# Reading an antibody interface on a dUTP diphosphatase

Target, the dUTP diphosphatase of Candidatus Uhrbacteria (possibly one domain of it): MSLVLKVKKLDPRAQLPRYALTGDAGLDIFCLDAVVIPPHERVVVHTGVAIEIPAGFVGLMWDRGGHAAKRGLTNMGGVYDSGYRGEVLPILYNTTEAPVTLETGSGVSQLLIQTVENVEFSEVEELSSSERGENRWSSTGV

Starting antibody Fv: VH: QVQLVQSGAEVKKPGSSVKVSCKVSGGFGIMDYYNWVRQAPGQGLEWMGRILTIVGDTNYAQKFQGRVTITADESTSTAYMELSSLRSEDTAVYYCARLNLKNLETIWGQGTMVTVSS VL: DIQMTQSPSSLSASVGDRVTITCQASQDIGKILNWYQHKPGKAPNLLISDASNLETGVPSRFSGSGSGTHFTFTISSLQPEDIATYYCQHDVTYRPTTFGQGTKLEIK

Backbone model:
């Protein structure tokens, strides 16, 4: 059974999301206009597209590996519910001391479409034991 | 039910400024645009600008660039539009309108009459 | 800013008439155009989005068409309650939106 992701252009100049290679996990997401991300700042990136994620699924916005490794960019706030109908707006943070420029129509992020479960919550006073046992390294871990 | 409540009518002298407020019940959403639109007597609707409240990004119509300032105060859930250097042509009803990007719903405030007279 | 030009600026028609209003954008906006109805003392009312998509609860006598730079709004059979001013508006994302100058519709 194939899933269909409905995509709407919100600007005639927008590029539609796409998989770059067969077997890629994420759809490339493209910026509508050039963006400059100042050192240690975050920027909302306009894509000019909106999506309709099928019920039972979630959209997860992730880093492009090259931008993370080479440019020092990371995504923030990347969960898109199946009810979301607005513009896809990646948030990019620049971890470096120099401004980063992404040119018009650049791939800025990738979007994974993935199943998601709704759970019922049960408050308990204790959790079950696990095979990890009680011989953990220091309790001062973070 | 979400509502936008605007501040009351104002009478201003030419050369002064006016700041109109627009308070949303239930607080700002994560992905909301607040638009400001006015209508002068006998004239059409005129879009002035908008703010994306999560980051404070603004967009202004060229006609108002330099005279209009749109801001938002998350602590009071209130958007503001300030128009400076008022003249008689700025006499109008000023509306705020919220577009929720999650579901694309638009809601309008009741309007604020601003009269500019000497 | 993208300019929106409506025609005509005013229009008189009889109940039952077919009414047509046009809107021209100064540059290509795809189908990203809305039609609003505005009556005195009320907030503007969105009738049509995306050039042709009839909003929920809007009577089927209203319709829209067009893409690119030329758009048409039609009332197939004018009713007395349709007296209003009608506006086109583009809403291309990330750009200043603009309204057309409006078309005042009156009943003869």

The site combined strand residues, including K8, V44 and I91, with loops around L10 to R13, H46 and Y84 to L89. In the starting model, the heavy chain lay against V44, L89 and Y84 to G86, while the light chain covered K8, L10 to R13, H46 and E87.

Binder residues carry the prefix H: or L: and are numbered sequentially along each chain, while target residues have no prefix. All structures and effects on binding were computed, and none was measured. Each trial was built on and compared with the parent, the best design up to that point, and its mutations were carried forward only if it came out ahead.

## CDR-H3 and the neighboring loops

Trial 1 combined H:Y33L/H:L104I/L:I29L. H:L104 had rested against R85, while H:Y33 only grazed H46 and L:I29 grazed P12. Our calculations indicated that the combination strongly disfavored complex formation. No reliable pose emerged, so the new contacts could not be read. Even conservative swaps move the branch point of a side chain and may reshape a loop, but no single mutation could be blamed.

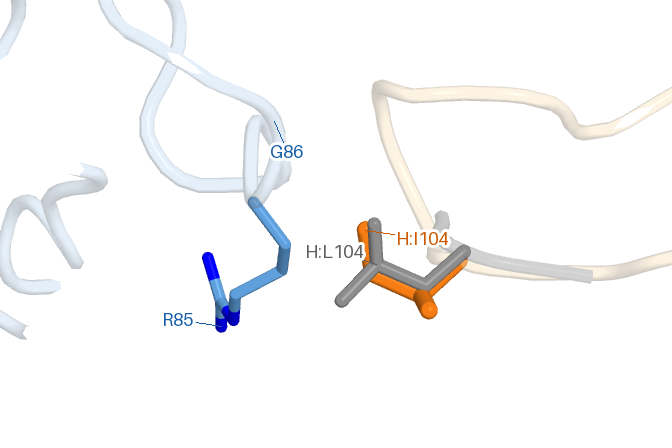
H:L104I near R85 and G86, with the old side chain in gray, the new one in orange and target residues in blue. These views use one predicted model apiece and draw its polar contacts as dashes; the discussion ignores those that don't recur across predictions.

Trial 2 made L:D50R in CDR-L2, where the aspartate had formed a salt bridge with K8. The predicted interface was far worse than the parent's, and the model could not place the binder with confidence. Reversing the charge probably turned attraction to the lysine into repulsion.

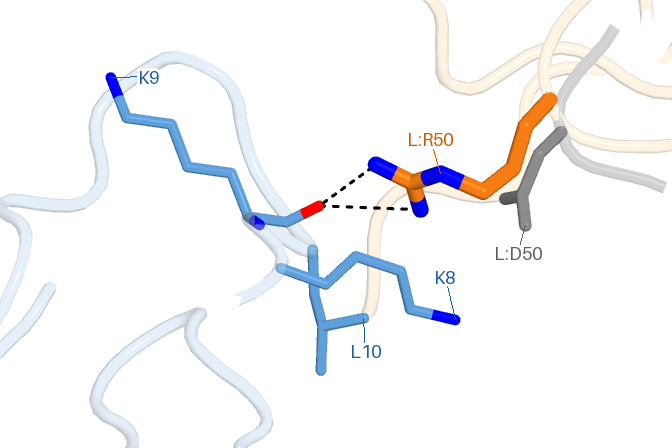
L:D50R beside K8, K9 and L10.

Trial 3 introduced H:L101T in CDR-H3, at a leucine whose backbone hydrogen-bonded to that of G86. This mutation deserved a look because it was predicted to impair binding. The pose was again uncertain. Threonine has the same backbone groups as leucine, so the likely cause was its side chain, perhaps a polar hydroxyl in surroundings better suited to hydrocarbon.

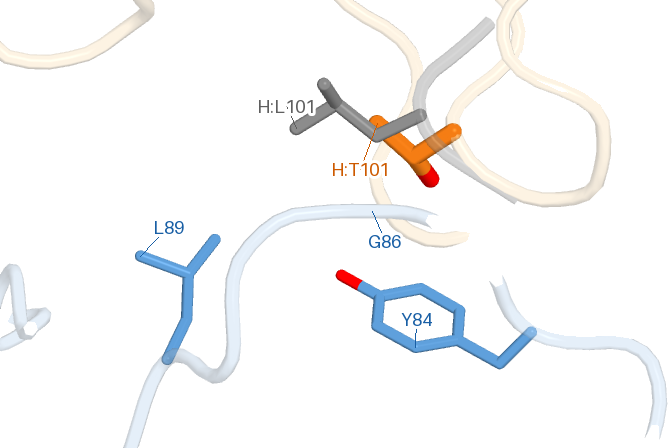
H:L101T with Y84, G86 and L89.

## CDR-L3, CDR-L1 and the loop around P12

Trial 4 made L:Y94S, replacing a CDR-L3 ring that had lain against D33 and H46. Predicted binding rose, and this design became the parent. The serine hydrogen-bonded to D11 and R13. Across the interface, H:L52 met V44, H:L101 met Y84, and H:K102 formed a salt bridge with D81. A small polar residue may have suited this charged corner and let the whole Fv settle differently.

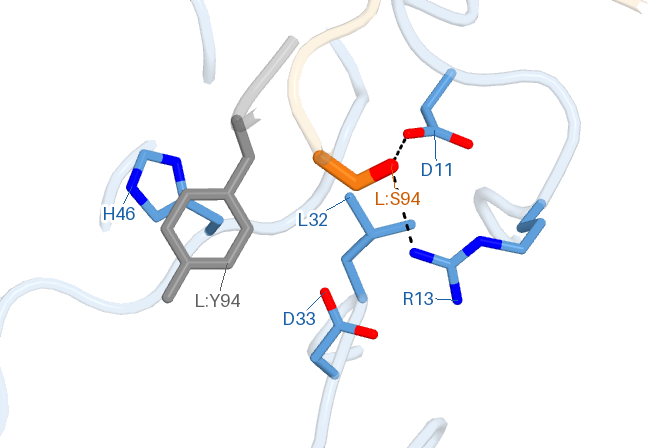
L:Y94S among D11, R13, L32, D33 and H46.

Trial 5 made L:G30I in CDR-L1, where glycine had only brushed P12. The computed consequence for complex formation was a gain, and the mutation was kept. Isoleucine packed along K9, D11 and P12, although L:I32 lost touch with D11 and L:T93 gave up a hydrogen bond to the L10 backbone. The added hydrocarbon probably covered surface that glycine had left bare. Proline rings and the stems of charged side chains both offer such surface.

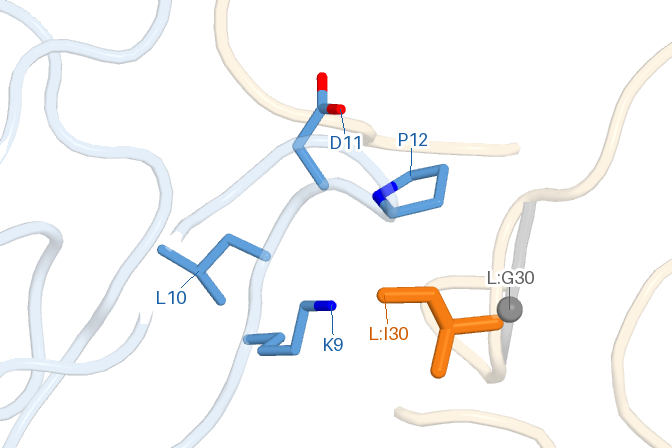
L:G30I alongside K9, L10, D11 and P12.

## CDR-H2 and the light-chain loops opposite it

Trial 6 introduced H:T53P at a CDR-H2 position with no lasting target contact. Our calculations indicated that it favored complex formation, giving a new parent. The proline made no steady contact either, but H:I54 gained a backbone hydrogen bond with R42, H:V55 packed against R42, and L:I30 reached L10. In exchange, H:L52 eased away from V44, L:V92 left D11, and L:T93 lost its main-chain bond to L10. Proline restricts the backbone, so it may have held CDR-H2 in a shape that presented its neighbors to R42.

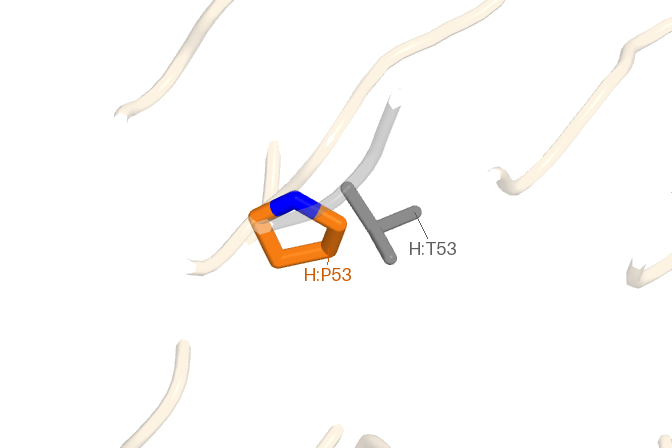
H:T53P, with no target residue near enough to be drawn.

Trial 7 combined H:L101Y/L:T93R/L:S94N. H:L101 had contacted Y84 and G86, L:T93 had hydrogen-bonded to E87, and L:S94 by now sat against H46. The modelled interface was much poorer than the parent's, with no dependable pose. All the replacements were larger, so crowding was plausible, though their effects could not be separated. Placing an arginine near E87 was not enough to rescue the set.

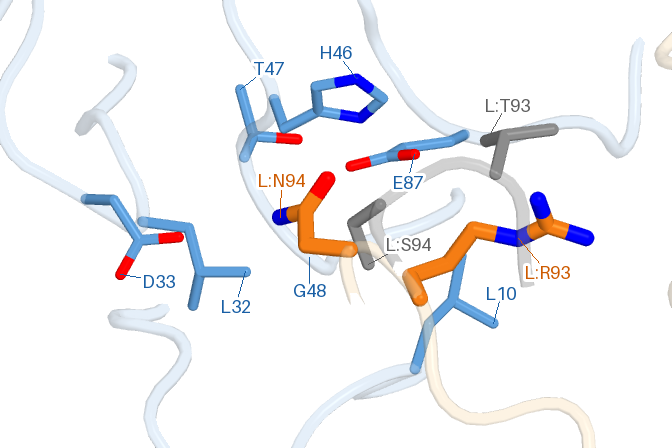
L:S94N and L:T93R near L10, L32, D33, H46 and E87.

Trial 8 combined H:N103T/L:I30G/L:I32V. H:N103 had no stable contact, L:I30 had spanned K9 to P12, and L:I32 had rested on L10. The set was instructive because it was expected to impair binding severely. H:T103 remained uninvolved and L:V32 still reached L10, but L:G30 merely skimmed P12. L:V92 and L:T93 returned to D11 and L10, while the R42 contacts and the salt bridge from L:R95 to D11 disappeared. Given trial 5, removing the isoleucine at L:30 probably contributed, although the other mutations may have too.

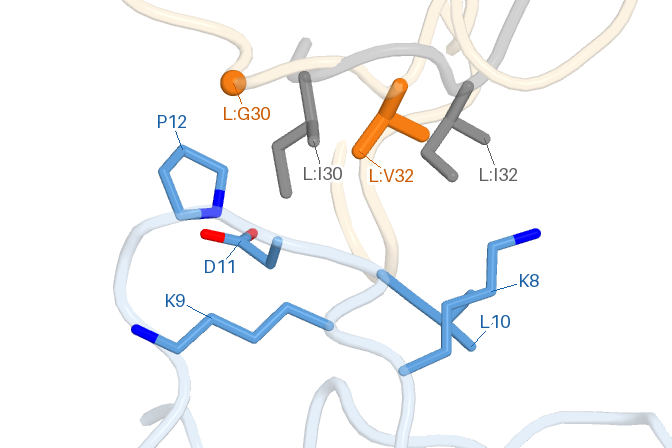
L:I30G and L:I32V along the target's K8 to P12.

Trial 9 made L:I32D alone, at the isoleucine lying on L10. Predicted binding dropped. The aspartate formed a salt bridge with K8, H:D57 met V44 and L:V92 met L10, but neither L:D32 nor L:I30 packed against L10. The new ion pair apparently did not repay the lost nonpolar fit, perhaps because L:D50 already served K8.

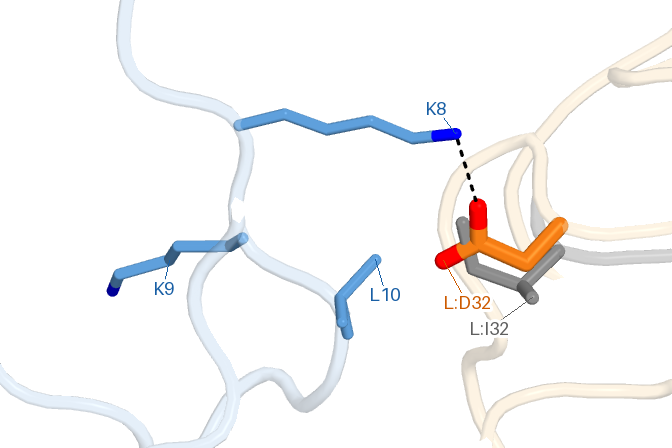
L:I32D next to K8, K9 and L10.

Trial 10 made H:L52Y, at a leucine in only marginal contact with V44. For complex formation, the calculated result was a loss. Tyrosine did pack against V44, and H:Y33 reached L89, but H:M31 moved from L89 to Y84 and H:V55 left R42. The larger ring may have bought its own contact by displacing its neighbors.

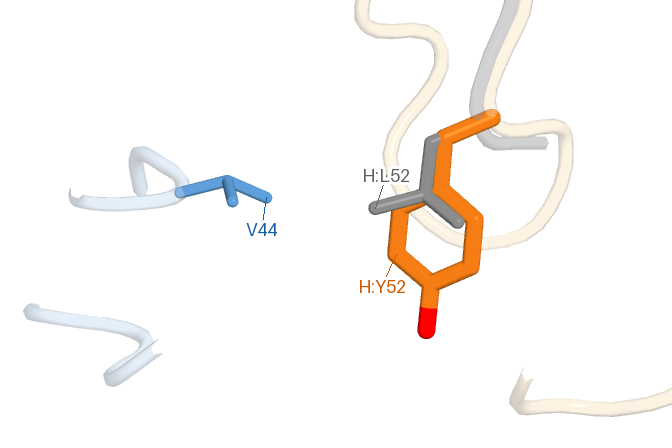
H:L52Y facing V44.

## The loops over G86 and L10

Trial 11 combined H:L101R/L:D28E/L:S94Y. The old residues had touched Y84 and G86, P12, and H46, respectively. Our calculations indicated that these mutations heavily disfavored the complex, and no trustworthy pose was found. Restoring tyrosine undid the mutation of trial 4, and arginine put a charge where threonine had already fared poorly. Either could have mattered, and the role of L:D28E remained unknown.

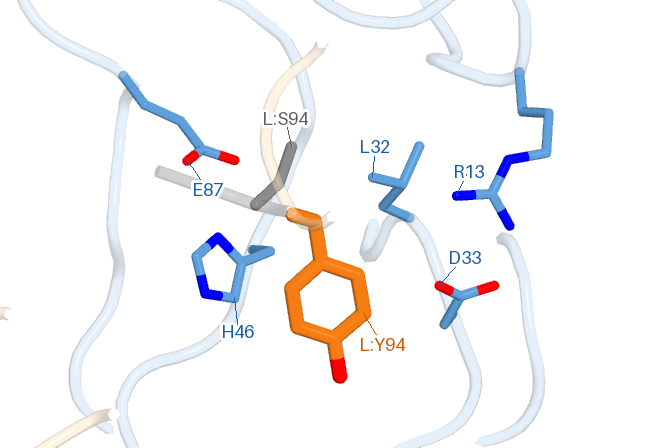
L:S94Y with R13, L32, D33, H46 and E87.

Trial 12 made L:I32L, exchanging the isoleucine on L10 for its isomer. The predicted interface fell short of the parent's. Leucine still packed against L10, and L:V92 and L:T93 regained D11 and L10, but L:D28 left P12 and CDR-H2 lost R42. Much of this shift had also appeared in trial 8. Being hydrophobic seemed insufficient here, and the exact shape of isoleucine may have helped set the angle of the Fv.

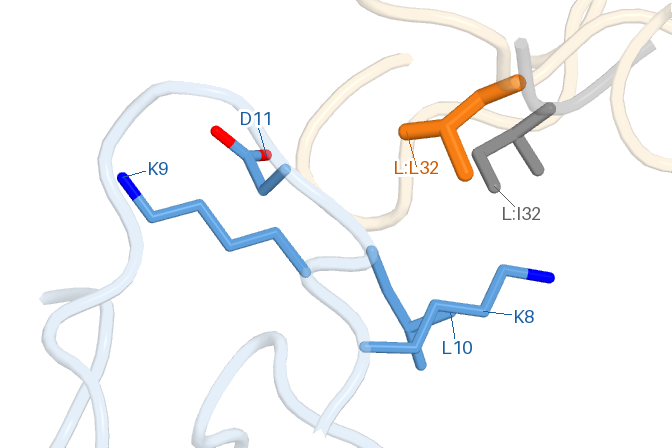
L:I32L beside K8, K9, L10 and D11.

Trial 13 combined H:D32E/H:D57E/H:L101V. H:D32 had no persistent contact, H:D57 had just reached H46, and H:L101 had packed against Y84 and G86 while bonding to the G86 backbone. The set merited attention because it was predicted to improve binding, and all three mutations passed into the new parent.

H:E32 stayed out of contact, whereas H:E57 packed against V44 and H46 and hydrogen-bonded to the histidine. H:V101 kept the packing and backbone bond at G86, though not the Y84 contact. In addition, H:M31 reached I91, H:L52 regained V44, and H:L104 met G86. The extra reach of glutamate at H:57 was a plausible contributor, but no mutation was tested alone. Valine resembles threonine in shape, so its acceptance here supported polarity as the trouble in trial 3.

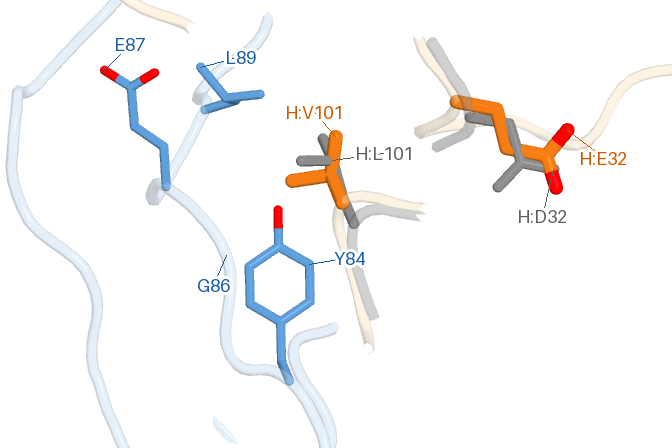
H:L101V and H:D32E, shown with Y84, G86, E87 and L89.

## Along the edges of the site

Trial 14 combined H:I54Y/L:I32T/L:T93E. H:I54 had made a backbone hydrogen bond with R42, L:I32 had covered L10, and L:T93 had hydrogen-bonded to H46 and E87. Predicted binding fell sharply. The pose shifted, none of the new residues held a steady contact, and H:M31 and L:I30 lost I91 and L10, respectively. Repulsion between the new glutamate and E87 was one possible cause and weaker packing on L10 another, but neither was isolated.

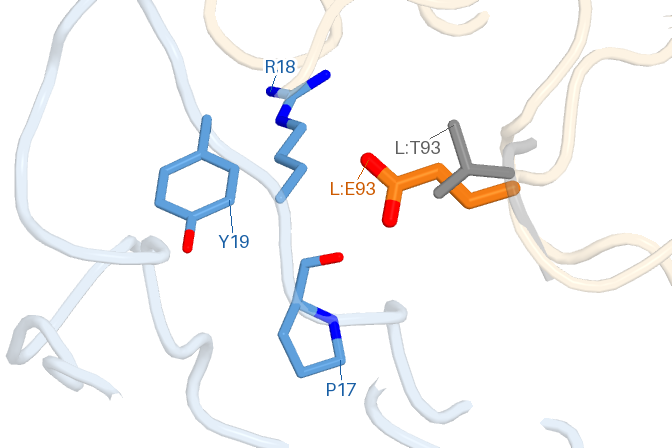
L:T93E with P17, R18 and Y19, the old binder overlaid on the new pose.

Trial 15 made H:M31F in CDR-H1, where methionine had lain across L89 and I91. The computed consequence was essentially no difference, so the parent stayed. Phenylalanine kept that packing and added Y84, while H:V101 reached L89. This hydrophobic patch seemed to accept either a flexible chain or a ring, with no evident reward for the extra contact.

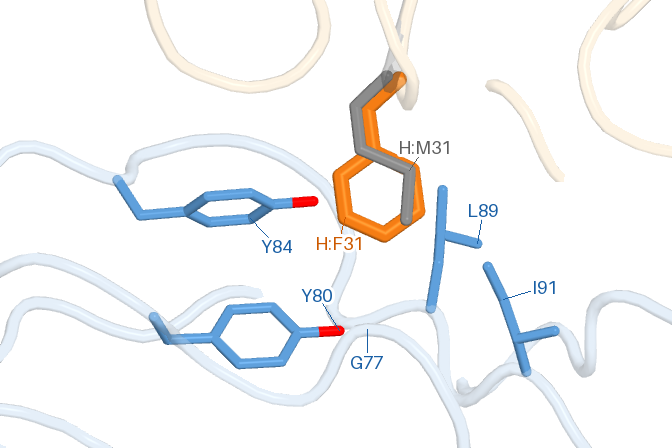
H:M31F among Y80, Y84, L89 and I91.

Trial 16 made L:R95L, at an arginine that had formed a salt bridge with D11 while sitting close to the like-charged R13. Our calculations indicated that it was about neutral toward complex formation, and it was not kept. Leucine made only glancing contact with D11 and R13, and H:V101 again reached L89. Losing an attraction and a repulsion together may have roughly cancelled out.

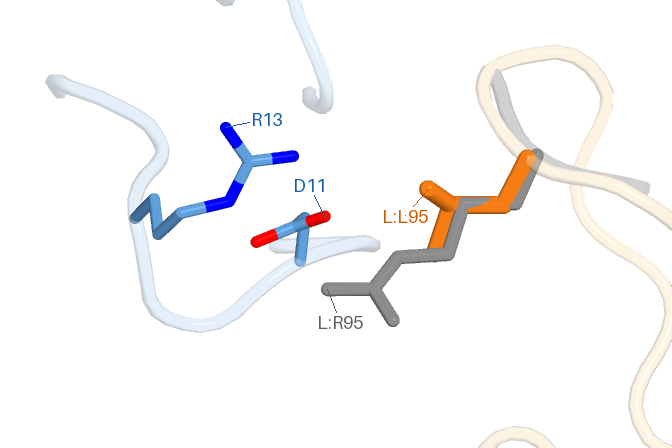
L:R95L near D11 and R13.

## The resulting interface

The best design came from trial 13 and carried H:D32E/H:T53P/H:D57E/H:L101V/L:G30I/L:Y94S. Its interface was modelled with confidence, and its predicted binding was far better than that of the starting Fv.

Final sequence: VH: QVQLVQSGAEVKKPGSSVKVSCKVSGGFGIMEYYNWVRQAPGQGLEWMGRILPIVGETNYAQKFQGRVTITADESTSTAYMELSSLRSEDTAVYYCARLNVKNLETIWGQGTMVTVSS VL: DIQMTQSPSSLSASVGDRVTITCQASQDIIKILNWYQHKPGKAPNLLISDASNLETGVPSRFSGSGSGTHFTFTISSLQPEDIATYYCQHDVTSRPTTFGQGTKLEIK

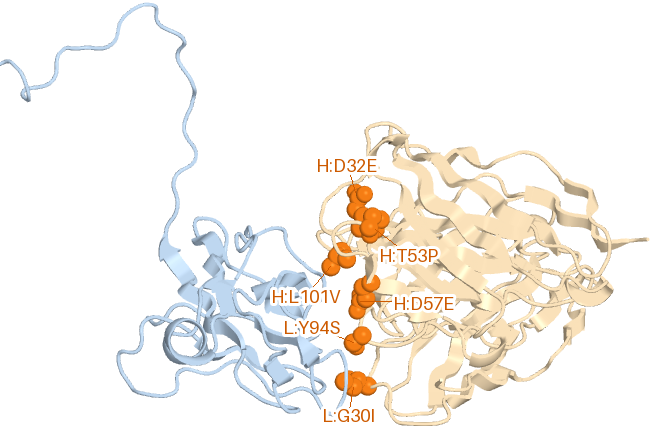
The whole final complex, with the target in pale blue, the binder in pale orange and the side chains that differ from the start as orange spheres.

On the light chain, the predictions favored an acid at L:50 facing K8, isoleucines at L:30 and L:32 covering K9 to P12, and a small serine at L:94 near H46. The threonine at L:93 bonded to H46 and E87, and was only ever replaced within unsuccessful combinations.

On the heavy chain, they favored proline at H:53 beside the residues that met R42, leucine at H:52 on V44, and a modest nonpolar residue at H:101, where CDR-H3 paired its backbone with R85 and G86. Glutamate at H:57, reaching H46, had support only as part of a set. H:31 accepted methionine or phenylalanine over L89 and I91, and L:95 did not need its charge.

The predictions argued against a positive charge opposite K8, a polar residue at H:101, a bulky ring at H:52 or L:94, and either aspartate or leucine in place of the isoleucine on L10.